# Mutating a minibinder against dTDP-4-dehydrorhamnose 3,5-epimerase

The surface this binder covers on dTDP-4-dehydrorhamnose 3,5-epimerase is built around a β-strand with backbone groups free to pair. Tyrosine, valine and phenylalanine side chains form a hydrophobic patch alongside it, with polar and charged residues at the margins.

Target sequence: MPEFNDAAKAAYSVQDYSARSKIEGLEIVELRRFNDDGGAMTELGRLDGGKLQGLPGFEVRQVNYSVMEPLAIKAFHMHKRQTDVWYVPPTDKILLCVGDVRKGSPTEGVVQRLVLGDTRSMLVRIPPGVAHGAKNLRPATPSVIVYFVDVQFSTDEHCDEGRLPWDHFGASVWDVERG

The starting design, a 94-residue minibinder, paired its first strand with that target strand and laid its first helix across the patch.

Starting binder: MSERERIARAYRELEALERIARSVASPELRERFDRNLDEVVERMKERIREVLSSREGFYRLDLTFDLVKDEIWIRFFFREDDEFPEEVIKLKIR

Computed backbone of the complex, before any changes:
């Protein structure tokens, strides 16, 4: 087996292809696609008494449909009480960036980047206290985010729409990684 | 993008929200959709046309279906960097 020189050893890593969460309470649920002669169907979820089956403890209050223009960045949002569940159609491509800013969390300070859509269908559950933002990676076409939330939007004193600057974790989190 | 193209895009986005809402609806809520949502969607299309016909250039909209209030909201943004909508329309599904 070849032995790497010192410069290579210092930089060496094995590629990690896992799409697993690295942040406590953030969940990734793969969705099944059902194909036939006429096309395809993906169930995003089933509601039972307002609760989304497959994500226990999550009660849907709103369904939002948000359109991101090419290369747009919308970041960062966070909530003290609200859980978000995100879905991006497999025809679209969104870079999700999440950062755990919860004091005392086992994953406090972890920043994770996830590509949503891009031929995959999944739900991402983002718990309260986790900062989240998105970039549309498509250079000429809008991308869609569908998200379910368990707290109704409010603009009064009960507003749960926290913000951090878009570059709070460094502007480079939005750069396309070199492969 | 022409006015006609902007309106057509917004119509497709509204119709996509309707399909998504129906896909997650309980049987009881789906029946209410069948009775009322089509009327609300058509009223929303009329409002979209009115707003977009009075404005030129960039627009972005966010769509919300509030499952507790049975309302559809449209929030219009006319600048790329706007954090707050310039126009908000709410219509109730009965």
């Amino acid at each position: 087996m070849p032995e790497f020189n010192d410069a290579a050893k210092a930089a060496y890593s094995v590629q990690d292809y896992s799409a697993r969460s690295k942040i406590e309470g953030l969940e990734i649920v793969e969705l099944r696609r059902f194909n036939d002669d006429g096309g395809a169907m993906t169930e995003l979820g089933r509601l039972d008494g307002g609760k989304l089956q497959g994500l226990p403890g999550f009660e849907v209050r709103q369904v939002n449909y948000s359109v991101m223009e090419p290369l747009a960045i919308k970041a960062f949002h966070m909530h003290k009480r609200q859980t978000d569940v995100w879905y991006v159609p497999p025809t679209d491509k969104i870079l999700l960036c999440v950062g755990d800013v919860r004091k005392g969390s086992p994953t406090e300070g972890v920043v994770q980047r996830l590509v949503l859509g891009d031929t995959r269908s999944m739900l991402v559950r983002i718990p309260p206290g986790v900062a989240h933002g998105a970039k549309n990676l498509r250079p000429a076409t809008p991308s869609v985010i569908v998200y379910f939330v368990d707290v109704q939007f409010s603009t009064d004193e009960h507003c749960d729409e926290g913000r951090l600057p878009w570059d709070h974790f460094g502007a480079s989190v939005w750069d396309v990684e070199r492969g | 993008m022409s006015e006609r193209e902007r309106i057509a895009r917004a119509y497709r986005e509204l119709e996509a929200l309707e399909r998504i809402a129906r896909s997650v609806a309980s049987p009881e809520l789906r029946e209410r959709f069948d009775r009322n949502l089509d009327e609300v969607v058509e009223r929303m299309k009329e409002r979209i046309r009115e707003v977009l016909s009075s404005r030129e250039g960039f627009y972005r909209l966010d769509l919300t279906f509030d499952l507790v209030k049975d309302e559809i909201w449209i929030r219009f943004f006319f600048r790329e960097d706007d954090e707050f909508p310039e126009e908000v329309i709410k219509l109730k599904i009965r």

Each variant was made from the best design so far, called the parent, and compared with it. All structures and outcomes here were computed, and none was tested experimentally.

## L63F

Binder L63, in the first strand, made a backbone hydrogen bond with target Y65 and packed against it. With L63F, the modelled complex seemed about as tightly bound, and the parent stayed. Phenylalanine kept both interactions, suggesting that a ring fits here but adds little.

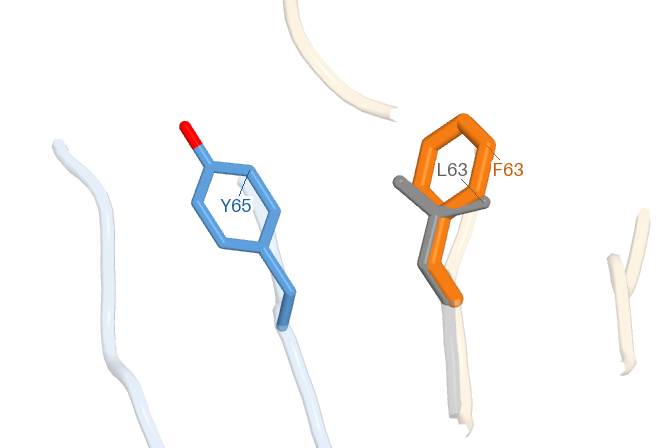
L63F beside target Y65, with the old side chain in gray, the new one in orange and the target in blue. Throughout, dashed lines are the polar contacts of just the one model drawn; the text counts only contacts that most of the models share.

## I20W

In the binder's first helix, I20 rested on target Y65 and V146. The I20W variant was predicted to bind worse. It could not be placed reliably on the target, perhaps because tryptophan is too bulky to fit between helix and patch.

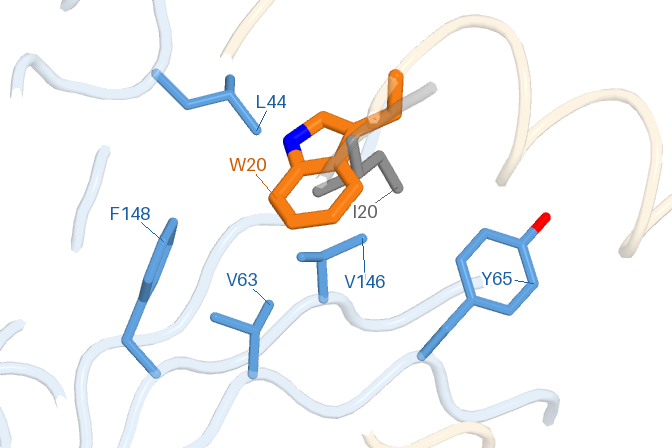
I20W with target L44, V63, Y65, V146 and F148.

## R9N

Earlier in that helix, binder R9 formed a salt bridge with target E69. Predicted binding after R9N was tentatively reduced. No clear binding arrangement emerged, but a short, neutral asparagine cannot form that bridge, which probably explains the loss.

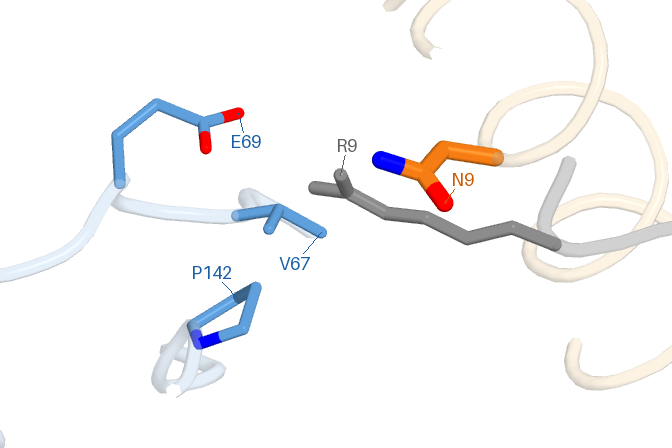
R9N with target V67, E69 and P142.

## L63V

This mutation shortened binder L63, the strand residue lying against target Y65. With valine there, the modelled complex seemed more loosely bound, and its geometry was uncertain. Valine generally suits strands, so its short reach or its branching near the backbone may be a poor match for this particular spot.

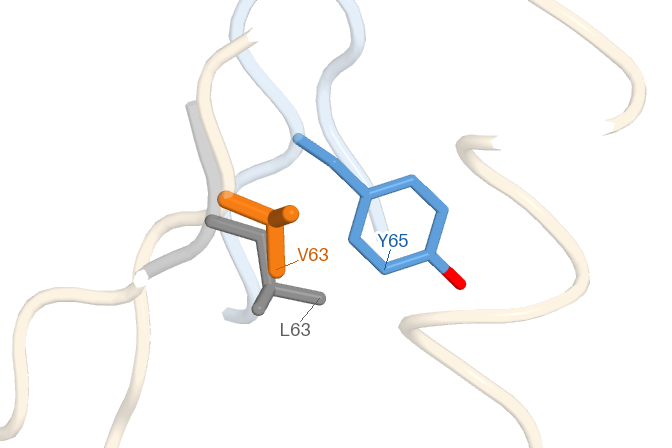
L63V beside target Y65.

## D66E

At the end of the binder's first strand, D66 hydrogen-bonded to target Q152. The D66E variant was expected to bind worse, and it gave no dependable contacts to inspect. Glutamate keeps the charge but adds a methylene group, so the exact placement of the carboxylate may matter.

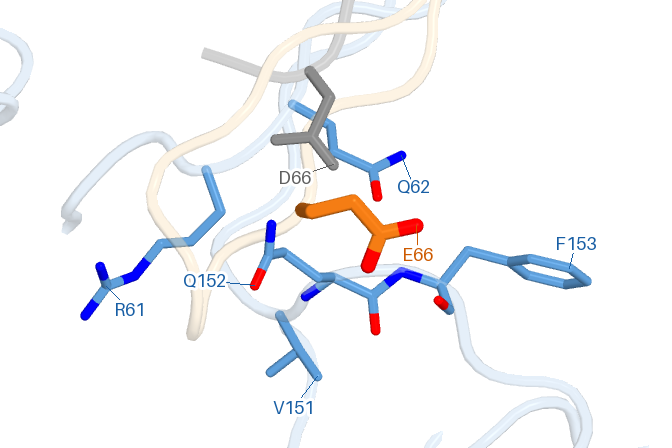
D66E laid onto the parent's pose, with target R61, Q62, V151, Q152 and F153.

## W73F

Binder W73, in the second strand, only grazed target F153. After W73F, computed binding appeared to fall, and the binder's position was in doubt. So faint a contact hardly explains the result; the larger ring may instead help support the binder's own fold.

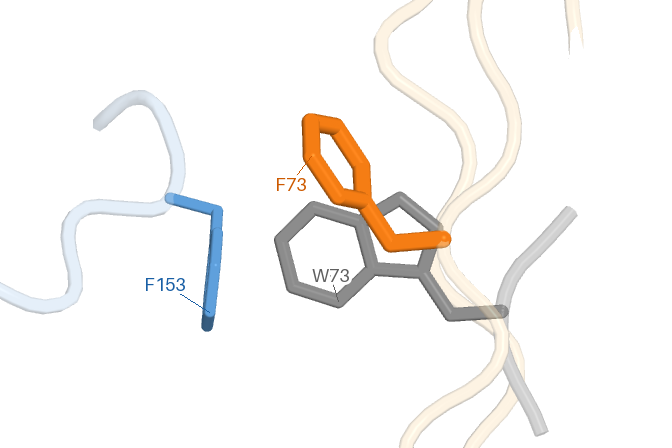
W73F near target F153.

## L63M

Binder L63, paired with and packed against target Y65, was next changed to methionine. With L63M, the modelled complex seemed more tightly bound, and this variant became the parent.

M63 kept the backbone hydrogen bond but no longer packed against Y65, while binder L17 gained contact with target V63. A flexible, unbranched side chain may have let helix and strand settle in a way that leucine, phenylalanine and valine did not.

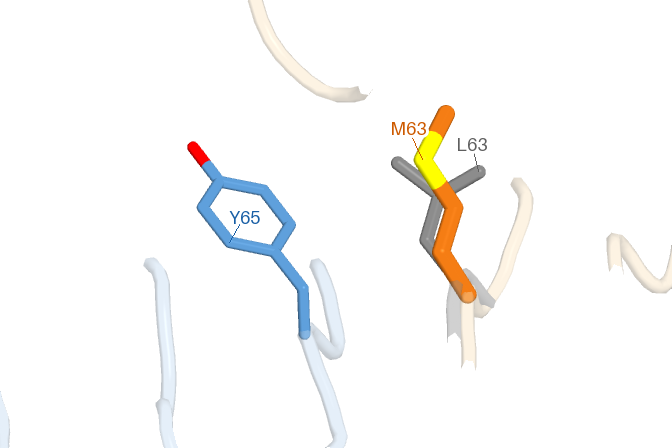
L63M beside target Y65.

## I20A

In the new parent, binder I20 sat against target Y65, V146 and F148. The I20A variant was predicted to bind far worse and found no convincing fit. Alanine probably left a gap over the hydrophobic patch. Together with the tryptophan result, this points to a space suited to a medium-sized side chain.

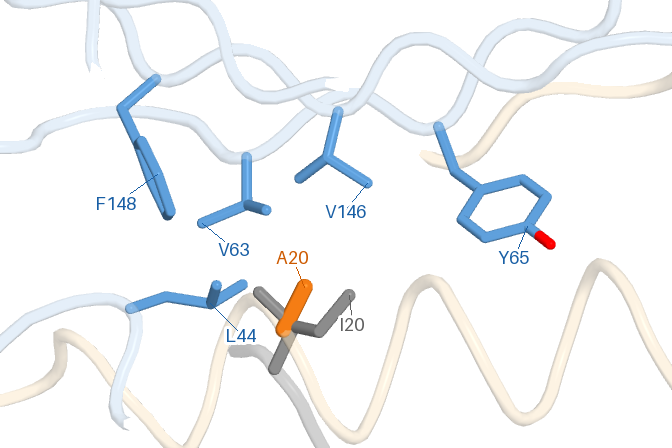
I20A laid onto the parent's pose, with target L44, V63, Y65, V146 and F148.

## E83Y

From a binder loop, E83 made a salt bridge with target R163. Predicted binding after E83Y was tentatively lower. The structure was too uncertain to show what tyrosine touched, but losing the negative charge opposite the arginine is a plausible cause.

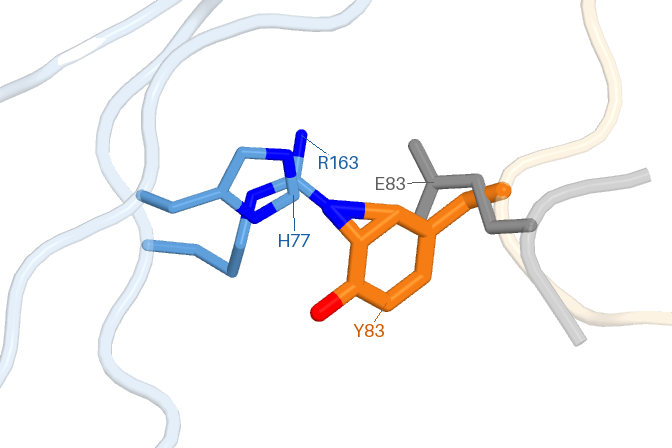
E83Y with target H77 and R163.

## F65L

Binder F65, in the first strand, shared a backbone hydrogen bond with target V63. With F65L, the modelled complex seemed far more tightly bound, and the mutation was carried forward alongside L63M.

Leucine kept the hydrogen bond and also packed against V63, while binder M63 came to rest on target Y65. Some contacts disappeared: binder L17 with target V63, the packing of binder T64 on target N64, and a salt bridge from binder D62 to target K74. The smaller side chain may have let the paired strands fit together well enough to outweigh those losses.

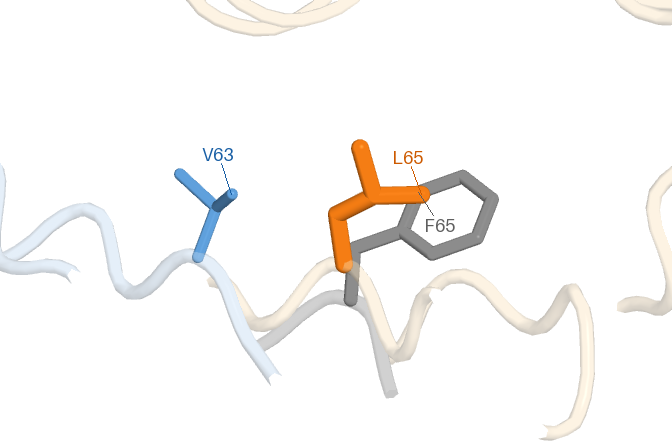
F65L beside target V63.

## D62E

Binder D62, also in the first strand, leaned on target S66 and hydrogen-bonded to it. The D62E variant was predicted to bind about as well as the parent and was not kept. Glutamate gave up S66 for a salt bridge with target K74, apparently an even trade.

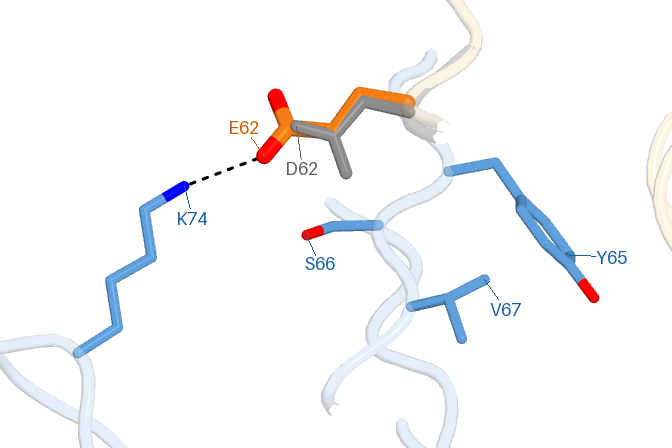
D62E with target Y65, S66, V67 and K74.

## D66L

In this parent, binder D66 both hydrogen-bonded to target Q152 and packed against it. After D66L, computed binding appeared to drop sharply, leaving no trustworthy arrangement of the complex. Leucine's side chain cannot hydrogen-bond, and since glutamate also fared worse, the position seems to favor a group that is both short and polar.

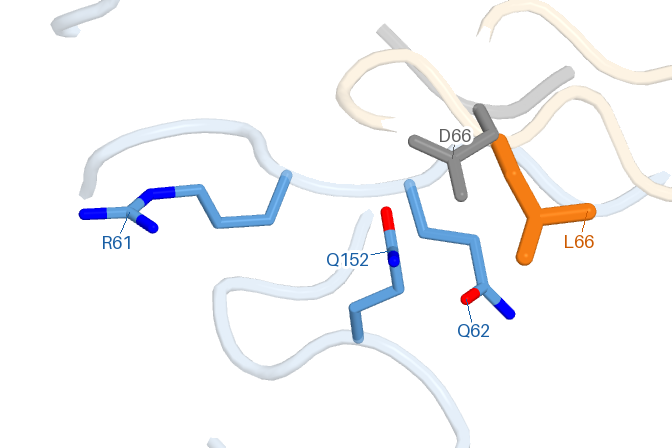
D66L with target R61, Q62 and Q152.

## L65P

Binder L65 held target V63 through both backbone and side chain. With L65P, the modelled complex seemed far more loosely bound and had no well-defined pose. Proline lacks a backbone amide hydrogen and distorts strands, so it likely disrupted the pairing that phenylalanine and leucine both allowed.

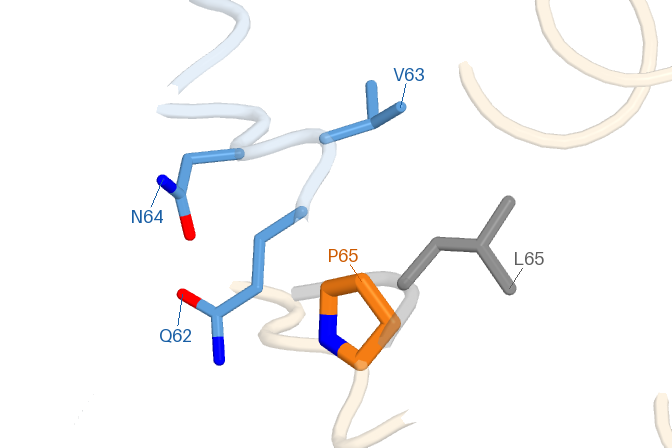
L65P laid onto the parent's pose, with target Q62, V63 and N64.

## L29Q

In the binder's second helix, L29 just brushed target L47. The L29Q variant was predicted to bind better and became the parent. Glutamine made no consistent contact with the target, so the interface does not explain the gain. A polar residue may simply suit this peripheral position better.

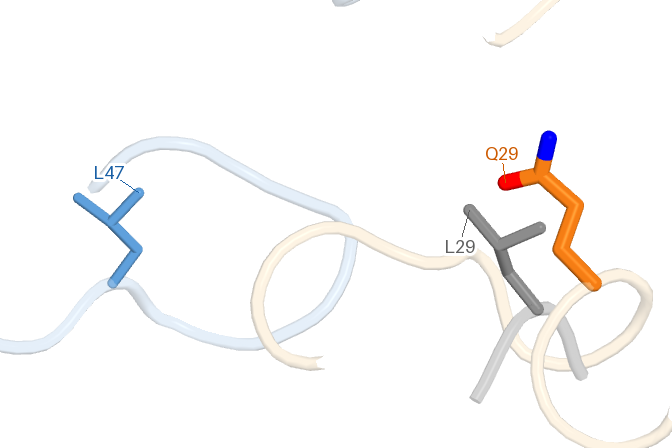
L29Q near target L47.

## R60T

Near the start of the binder's first strand, R60 had only a glancing contact with target E69. Predicted binding after R60T appeared essentially unchanged, and the parent was retained.

Threonine hydrogen-bonded to the backbone of target V67 and to E69, which it also packed against. Binder Y59 replaced F58 against E69, and binder I20 and S23 gained contacts with target V63 and G45, respectively. A busier interface did not translate into a better prediction.

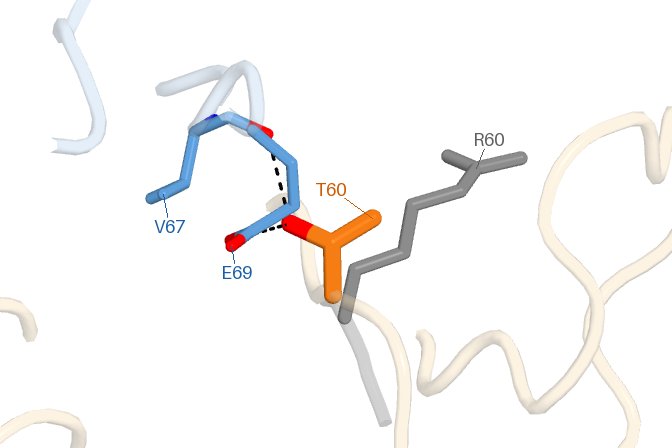
R60T with target V67 and E69.

## V24Y

Binder V24, in the first helix, lightly touched target G50, V63 and F148. With V24Y, the modelled complex seemed far more loosely bound.

Tyrosine hydrogen-bonded to the backbone of target G45 and packed against target L47 and F148, and binder I20 picked up target V63. However, binder I20 and M63 both lost their packing on target Y65, and binder F58 left target E69. The large ring probably shifted the binder, gaining contacts at the edge at the expense of the center.

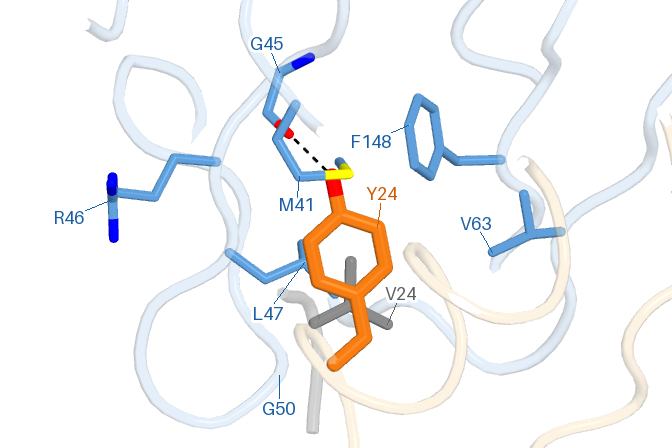
V24Y with target M41, G45, R46, L47, G50, V63 and F148.

## The final design: L29Q, L63M and F65L

The best design combined L63M, F65L and L29Q, and was predicted to bind far better than the starting design, with a confidently modelled interface.

Final binder: MSERERIARAYRELEALERIARSVASPEQRERFDRNLDEVVERMKERIREVLSSREGFYRLDMTLDLVKDEIWIRFFFREDDEFPEEVIKLKIR

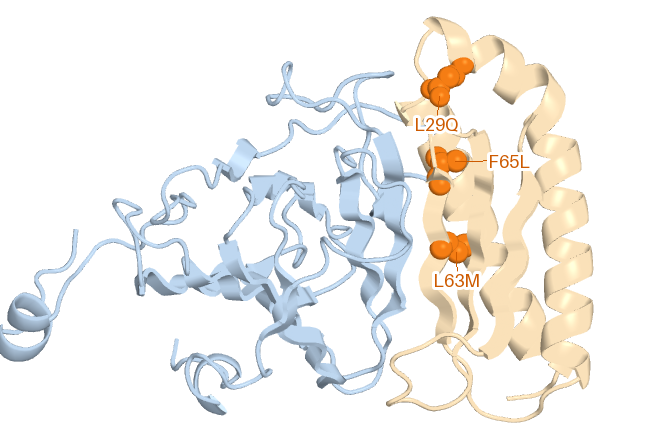
The final complex, with the target in pale blue, the binder in pale orange and the side chains that differ from the start as orange spheres.

## What this target wants from a binder

The predictions favor backbone pairing from binder positions 63, 65 and 67 to target Y65, V63 and R61. Among the residues tried, flexible methionine did best at 63 and leucine at 65. The binder's helix covers the adjacent patch, with E13, A16 and a medium-sized hydrophobic residue at 20 gathered around target Y65.

Around that core, the predictions favor keeping the binder's arginine at 9 opposite target E69, a short aspartate at 66, tryptophan at 73 and glutamate at 83, although positions 66, 73 and 83 were not among the final design's main contacts. They also prefer glutamine to leucine at binder position 29. Positions 60 and 62 look more forgiving, accepting threonine and glutamate, respectively.

They argue against proline in the binder's pairing strand, valine at 63, a very small or very large side chain at 20, and a bulky ring at 24. New contacts at the rim are unlikely to pay if they cost the packing around target Y65.